# Side-chain changes in a minibinder designed against a 2'-5' RNA ligase

The target is a 2'-5' RNA ligase from Algoriphagus.

Target sequence: MKNMEKYFLAILPSEEIFNRAEQIKNELKEKFNVKYALKSPAHITVKMPFPFDENREAQLIEKLGSFLKSYPCFDLRIAGIHHFGNRVIYSKVAESEALRTLQEDLRKFCRLHLHLVEELSDRNYTPHMTLAFKDIKPKIYDQIFEFVNKQPIEGAFSVHQICLLKKVEGRWKVIFHLDLQCKS

Starting binder sequence: QDEVDRVFNAFFDALDDEGIRRAMKKFKNGNQDDFIAKVAKKSGKKFTKEELEELKQMFLFYFFDFLQFE

The two are predicted to dock like this:
């Protein structure tokens, strides 16, 4: 009997950037009741959510780990606060050839070798870190954006691993860290 | 761009969660350019090719996050 659960793959930023992003998200909840983004730890998606048989989770981890360990560690930069309309507030990820290459190869590996569902955004990839989403009240959007924009989320960090997250009781939980190759 | 933002905002202002879910499925399972053209036509405003592409990227981004955080 299959037991389908949901998973995705992401980069978590450095502890400093992660804690700052989490602090902002919690302050948005406290000050504005904007809390939808708290369903996940701060992250940058590299593979969109996919269903997978939980009974084969160890095999998923093994195959992803074997694939990813051949990829070099690399640096990323978080580049300020941005928005789309009054519905999304996010941080941009600066252009990275290493990330672009990893994401494209991972997308193909997932489709061709793991037979995972491929989402439209996996083929049209725009890396970002969402801070507020969906439950932003339009009439107070300017206050919310100003609040977020006063607290800089900018910086560089080294990516040493890709995290596997699993949806547990309505929230995303990191269940494994898949190492990259830092001494390539 | 204010006009692209207004069309984007108005589209989602009219929908509850189930409406957003249905729109997302239609967008990703169908032709994205046709979806955007229909949204733009209902606004009654004319958009350049570049503005329509921007609108498409905004919808893609929003549905990406909706799927992610659903």
């Amino acid at each position: 009997m299959k037991n389908m659960e949901k998973y995705f793959l992401a980069i978590l930023p450095s502890e400093e950037i992660f804690n700052r992003a989490e602090q902002i998200k919690n302050e948005l909840k406290e000050k504005f009741n904007v809390k939808y983004a708290l369903k996940s730890p701060a992250h940058i998606t590299v593979k969109m959510p996919f269903p997978f048989d939980e009974n084969r989770e160890a095999q998923l981890i093994e195959k992803l780990g074997s694939f990813l360990k051949s990829y070099p560690c690399f640096d990323l930069r978080i580049a300020g606060i941005h928005h789309f309309g009054n519905r999304v507030i996010y941080s941009k990820v600066a252009e990275s050839e290493a990330l672009r290459t990893l994401q494209e190869d991972l997308r193909k590996f997932c489709r061709l070798h793991l037979h995972l569902v491929e989402e439209l955004s996996d083929r049209n990839y725009t890396p970002h870190m969402t801070l507020a989403f969906k439950d932003i009240k339009p009439k107070i959007y300017d206050q919310i954006f100003e609040f977020v924009n006063k607290q800089p989320i900018e910086g560089a960090f080294s990516v040493h691993q890709i995290c596997l997250l699993k949806k547990v009781e309505g929230r995303w939980k990191v269940i494994f860290h898949l190492d990259l190759q830092c001494k390539s | 761009q204010d006009e692209v933002d207004r069309v984007f905002n108005a589209f989602f202002d009219a929908l509850d969660d189930e409406g957003i879910r249905r729109a997302m499925k239609k967008f990703k399972n169908g032709n994205q350019d046709d979806f955007i053209a229909k949204v733009a036509k209902k606004s009654g405003k004319k958009f350049t090719k570049e503005e329509l592409e921007e609108l498409k990227q905004m919808f893609l981004f929003y549905f990406f996050d909706f799927l992610q955080f659903e």

All structures and changes in binding described here are computed predictions, and none has been measured.

## 1. F8V

The calculation disfavors F8V, in the binder's first helix, relative to the starting design, which serves as the template until a mutant improves on it. The phenylalanine lies against target F84 and R87, whereas valine reaches only F84. The shorter side chain is probably unable to span both.

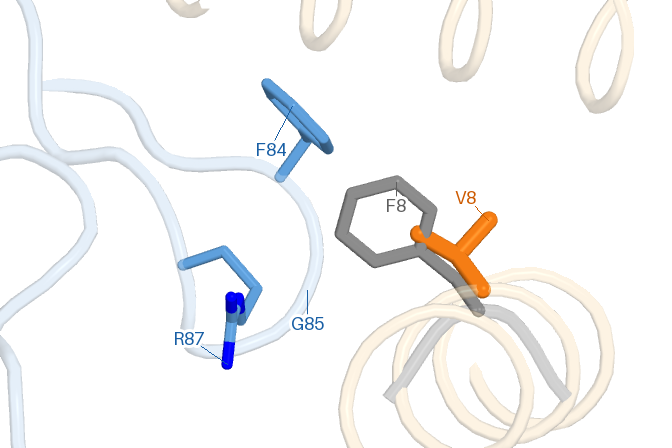
Binder change F8V beside target F84, G85 and R87, with the old side chain in gray, the new one in orange and target residues in blue. The close-ups each come from a single predicted structure, whose polar contacts are dashed; the text counts only contacts that most of the models share.

## 2. L67H

L67H, in the fourth helix, leaves predicted binding essentially unchanged. Histidine keeps the leucine's packing against target M48 and E119 and adds a hydrogen bond to E119. That bond may only repay the cost of taking a polar ring out of water. The template keeps leucine.

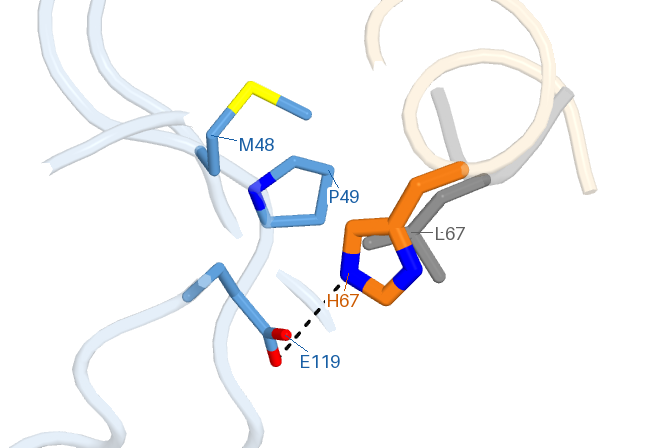
Binder change L67H with target M48, P49 and E119.

## 3. D65Y

D65Y, also in the fourth helix, is strongly disfavored. The aspartate hydrogen-bonds to target H128 and T130 and rests against T130 and F133. Tyrosine preserves these contacts, but binder F61 loses target V88, binder Y62 loses target F133, and the salt bridge from binder D17 to target K134 opens. The ring seems to be accommodated at its neighbors' expense, and the lost negative charge may also matter.

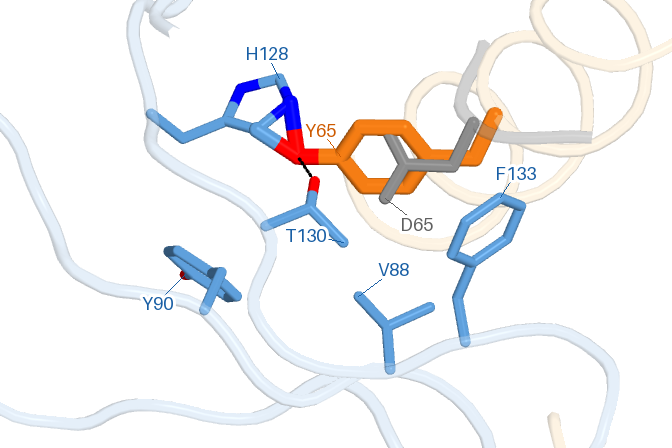
Binder change D65Y with target V88, Y90, H128, T130 and F133.

## 4. F12M

The calculation weighs heavily against F12M in the first helix. Phenylalanine packs against target R87, and aromatic rings generally suit arginine's flat, charged end. The methionine mutant has a backbone hydrogen bond to R87 instead, and more distant contacts lapse, including that of binder Q32 with target L120. The ring may help to seat the binder as a whole.

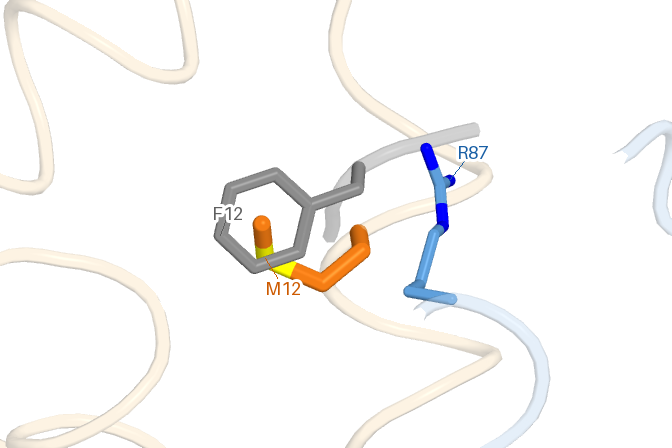
Binder change F12M with target R87.

## 5. L60F

With L60F, in the fourth helix, the mutant is again strongly disfavored. Leucine sits against target L120 and N124, and phenylalanine additionally reaches S121. The binder shifts, however, separating its F27 from target L120 and breaking the salt bridges from its K28 and D17 to target E119 and K134. The larger side chain apparently fits only by displacing the second helix from its partners.

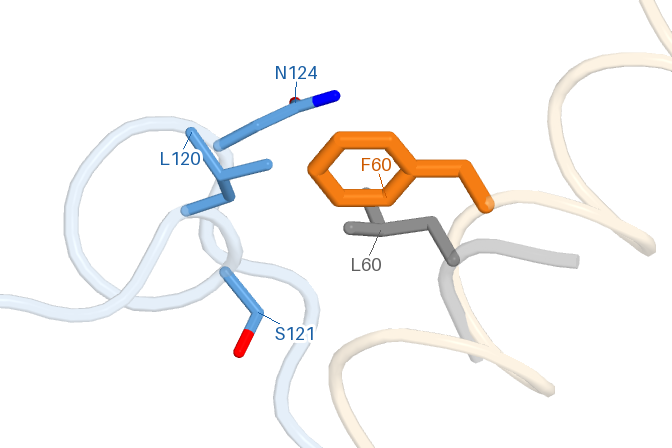
Binder change L60F with target L120, S121 and N124.

## 6. F12R, D13N and K28Y

Together, F12R and D13N in the first helix and K28Y in the second are disfavored by a wide margin. Binder R12 still touches target R87 but brings a like charge to it, while N13 reduces the salt bridge with R87 to a hydrogen bond. Binder Y28 gives up the salt bridge to target E119 and lies against L120. Poorer charge pairing is a plausible cause, though no single change can be blamed.

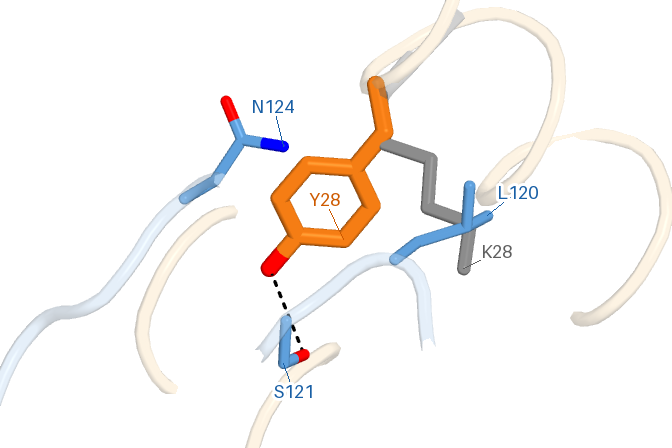
Binder change K28Y with target L120, S121 and N124, the old binder laid onto the new pose.

## 7. D5Q, L67P and F69T

The mutant combining D5Q, L67P and F69T is heavily disfavored. In the first helix, Q5 replaces packing on target G85 with hydrogen bonds to the backbone of H83 and G85. In the fourth, P67 leaves target M48 and E119 for target F8 and H43, and T69 only grazes the target where phenylalanine lay against Y36, A37, S40 and T130. The binder moves, perhaps because proline distorts the helix or the ring is missed, but the effects cannot be separated.

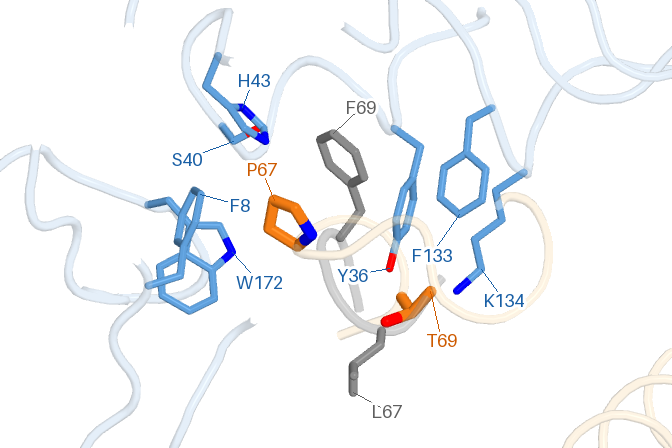
Binder changes F69T and L67P with target F8, Y36, S40, H43, F133, K134 and W172.

## 8. L60Q

L60Q on its own is strongly disfavored. Glutamine retains the leucine's contact with target L120 but not with N124. The binder shifts, and its D5, D17 and F27 lose target G85, K134 and L120, respectively. In this template the amide finds no hydrogen-bond partner on the target, which may leave the loss of nonpolar packing uncompensated.

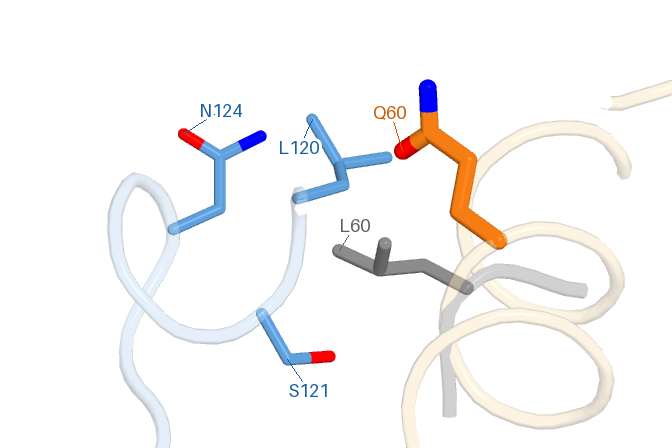
Binder change L60Q with target L120, S121 and N124.

## 9. D65F

The calculation disfavors D65F by a large margin. Phenylalanine packs against target V88, H128, T130 and F133, but cannot make the aspartate's hydrogen bonds to H128 and T130. Binder F61 again loses target V88. Since tyrosine keeps those bonds and is also strongly disfavored, bulk or loss of charge is the likelier shared explanation.

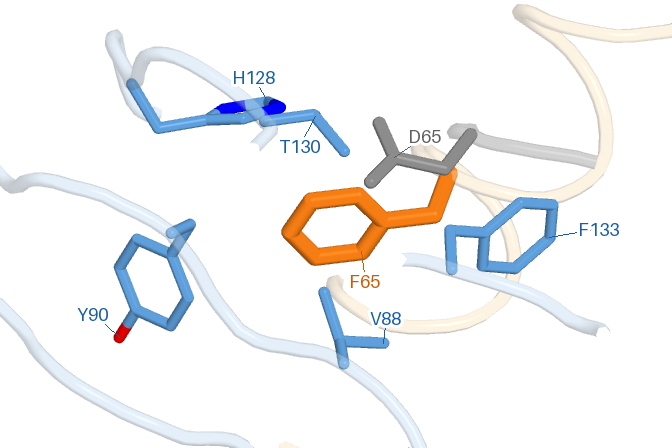
Binder change D65F with target V88, Y90, H128, T130 and F133.

## 10. Q32V, Y62M and F69E

Q32V in the third helix, joined by Y62M and F69E in the fourth, is markedly less favored than the template, by a wide margin. Binder V32 still meets target L120. Binder M62 keeps target R87 but loses V88 and F133, and E69 hydrogen-bonds to target S40 while giving up A37 and T130. Removing both aromatic rings probably costs more packing than the new bond returns, although their shares are unknown.

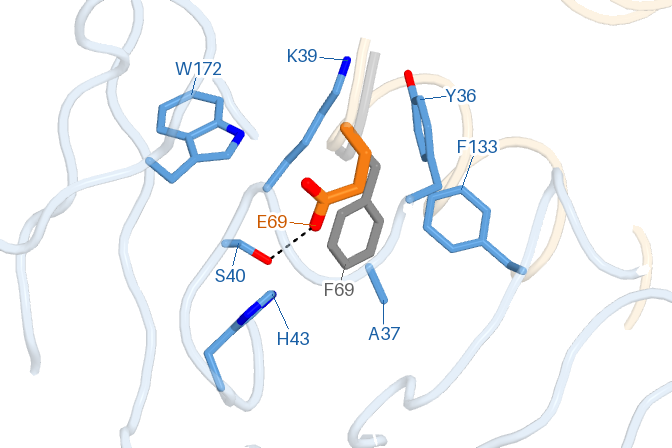
Binder change F69E with target Y36, A37, K39, S40, H43, F133 and W172.

## 11. F66D

F66D, in the fourth helix, is disfavored. Aspartate stays against target F133 and K134, as phenylalanine does, and forms a salt bridge with K134. Binder D17 loses its own bridge to that lysine, so the charge pair is merely relocated. Binder F64 also slips from target T45 and H128, and a carboxylate is presumably a poorer partner for target F133 than a ring.

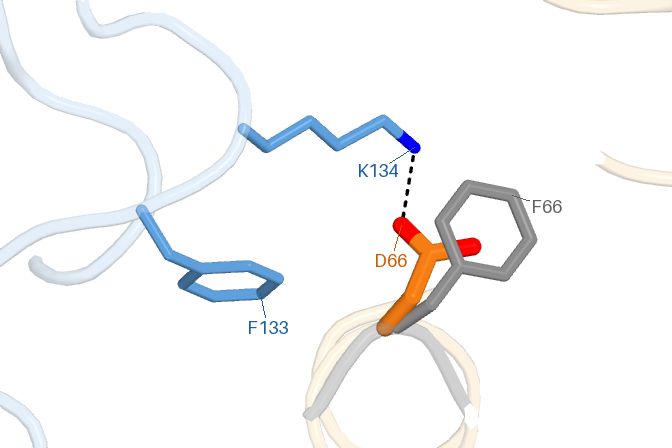
Binder change F66D with target F133 and K134.

## 12. F12R, F61Q and F66N

The calculation strongly disfavors the combination of F12R, F61Q and F66N. In the template, binder F12 covers target R87, F61 lies among target F84, V88, Y90 and H128, and F66 meets target F133 and K134. With all of these rings replaced by polar side chains, the binder cannot be placed reliably. Its new contacts, and the part each change plays, therefore remain unknown.

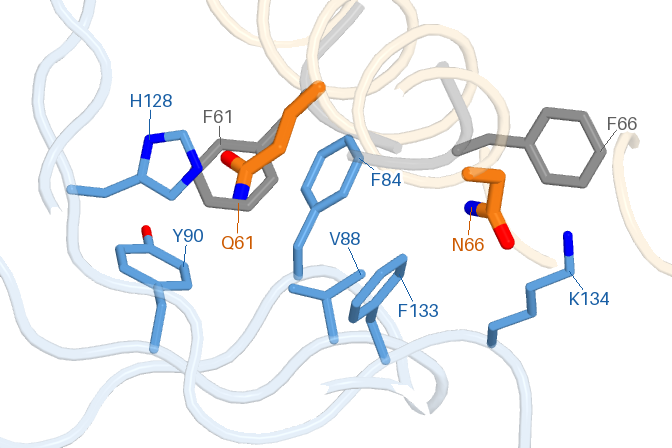
Binder changes F61Q and F66N with target F84, V88, Y90, H128, F133 and K134.

## 13. N9Y

N9Y, in the first helix, is disfavored by the calculation. Asparagine fits against the target's G85–N86 loop and hydrogen-bonds to the backbone of N86. Tyrosine touches only G85, binder F8 loses target R87, and binder R21 comes close to the like-charged target K134. An amide appears better suited than a large ring to this exposed backbone.

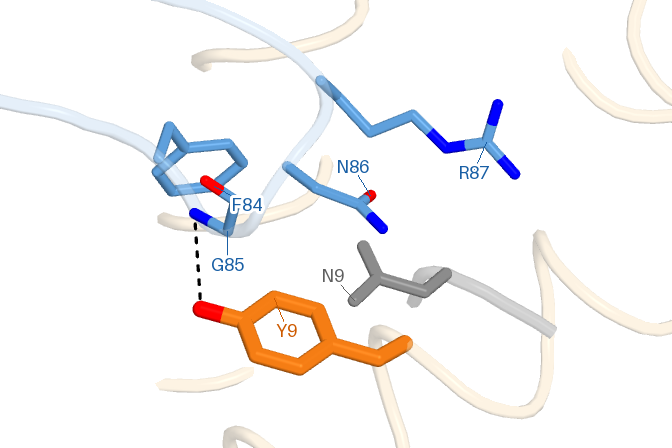
Binder change N9Y with target F84, G85, N86 and R87.

## 14. Q32W, D65H and F66W

Introducing Q32W, D65H and F66W gives a heavily disfavored mutant with a shifted pose. Binder W32 remains on target L120. Binder H65 leaves target T130 and F133, bonding to S121 and H128, while W66 extends toward target F84, V88 and Y90 and takes over the hydrogen bond to T130. Binder D5, D17 and F27 lose their partners. The combined bulk seems to force a less favorable arrangement.

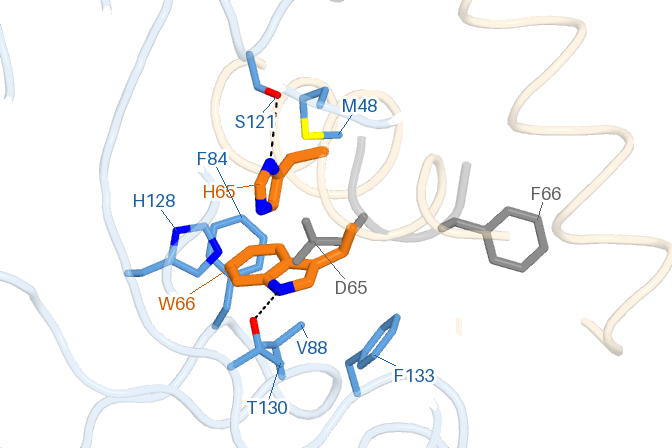
Binder changes D65H and F66W with target M48, F84, V88, S121, H128, T130 and F133, the old binder laid onto the new pose.

## 15. F64H

F64H, in the fourth helix, is favored by the calculation. Histidine retains the phenylalanine's packing against target T45, M48, S121 and H128 and adds a hydrogen bond to S121. Binder L67 also gains target P49. The site is largely polar, which probably explains the preference for a ring of similar size that can hydrogen-bond. This mutant becomes the template.

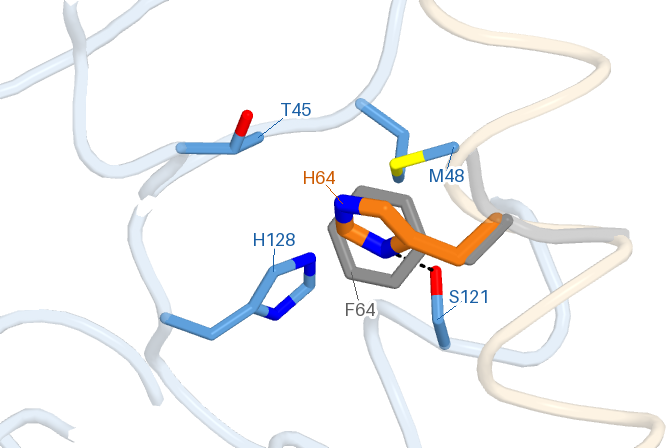
Binder change F64H with target T45, M48, S121 and H128.

## 16. Q68I

The calculation favors Q68I, one turn along the same helix. Isoleucine keeps the packing against target F8 and P49 and the backbone hydrogen bond to W172, but loses the glutamine's contact with H43 and its bond to T45. Binder H64 now bonds to T45 instead. A nonpolar side chain plausibly suits target F8 and P49, especially with a neighbor satisfying the threonine. Q68I joins F64H in the template.

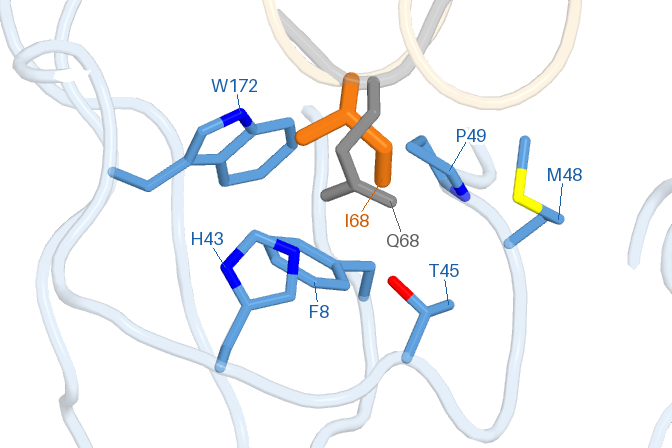
Binder change Q68I with target F8, H43, T45, M48, P49 and W172.

## 17. L60Q, F61G and E70N

L60Q and F61G in the fourth helix, together with E70N at the binder's C-terminus, are favored over that template. Binder Q60 keeps target L120 and hydrogen-bonds to N124, including its backbone. Binder G61 abandons the ring's packing on target V88, Y90 and H128 and only brushes F84. Binder N70 trades a backbone hydrogen bond to target K167 for a bond to K134.

L60Q alone is strongly disfavored in the starting design, so its effect appears to depend on context. Removing the adjacent ring may let it reach target N124, but no mutant tests this, and the contacts do not explain why losing F61 is tolerated. All three changes enter the template.

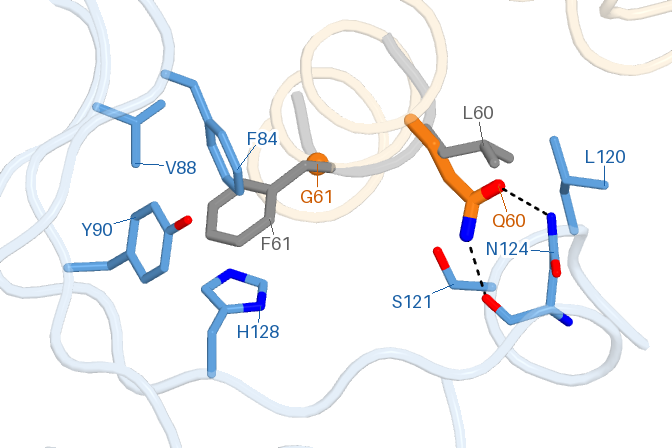
Binder changes L60Q and F61G with target F84, V88, Y90, L120, S121, N124 and H128.

## 18. N9Q, D13Q and D17G

The mutant carrying N9Q and D13Q in the first helix and D17G in the second is disfavored. Binder Q9 preserves the asparagine's contacts with target G85 and N86. Binder Q13 and G17 make no lasting contact, so the salt bridges to target R87 and K134 disappear. These losses are the likeliest cause, though the changes are not tested separately. The template stands.

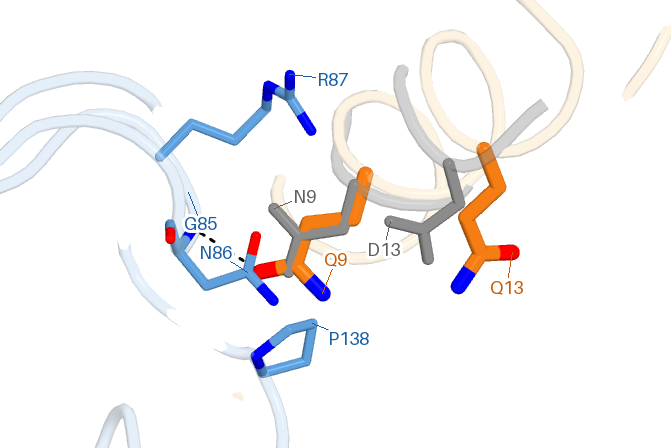
Binder changes N9Q and D13Q with target G85, N86, R87 and P138.

## The final design and what the target prefers

The best design is mutant 17, which carries L60Q, F61G, F64H, Q68I and E70N. The calculation favors it strongly over the start and models its interface with confidence.

Final binder sequence: QDEVDRVFNAFFDALDDEGIRRAMKKFKNGNQDDFIAKVAKKSGKKFTKEELEELKQMFQGYFHDFLIFN

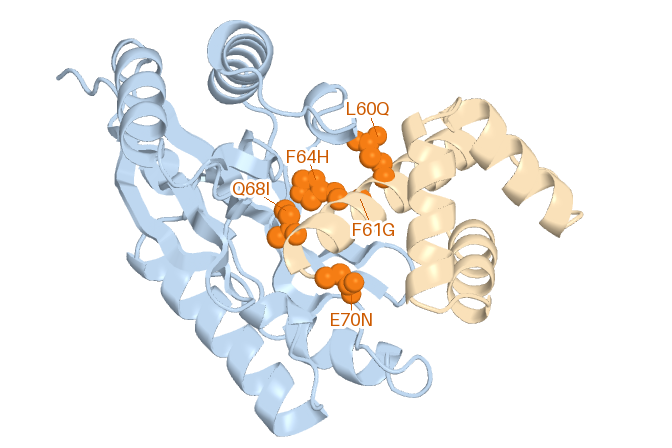
The final complex, with the target in pale blue, the binder in pale orange and side chains that differ from the start as orange spheres.

The binder's fourth helix carries most of the modelled interface. The predictions favor histidine at 64 to bond with target T45 and S121, aspartate at 65 for target H128 and T130, and nonpolar isoleucine at 68 against target F8 and P49. They support keeping rings at 62, 66 and 69 around target F133, although only position 66 is tested alone. Position 67 accepts leucine or histidine. Glutamine at 60 is favored only in company with G61 and N70, on a template already holding H64 and I68.

Elsewhere on the binder, the predictions favor phenylalanines at 8 and 12 against target F84 and R87, and an amide at 9 for the backbone of target N86. Evidence from combined changes also supports keeping binder D13, D17 and K28 paired with target R87, K134 and E119.

The predictions argue against large rings at binder positions 9, 60 and 65, against removing the rings at 8, 12 or 66, and, less certainly, against proline at 67. An added contact tends to be favored when the rest of the interface stays in place, and seldom when it displaces existing ones.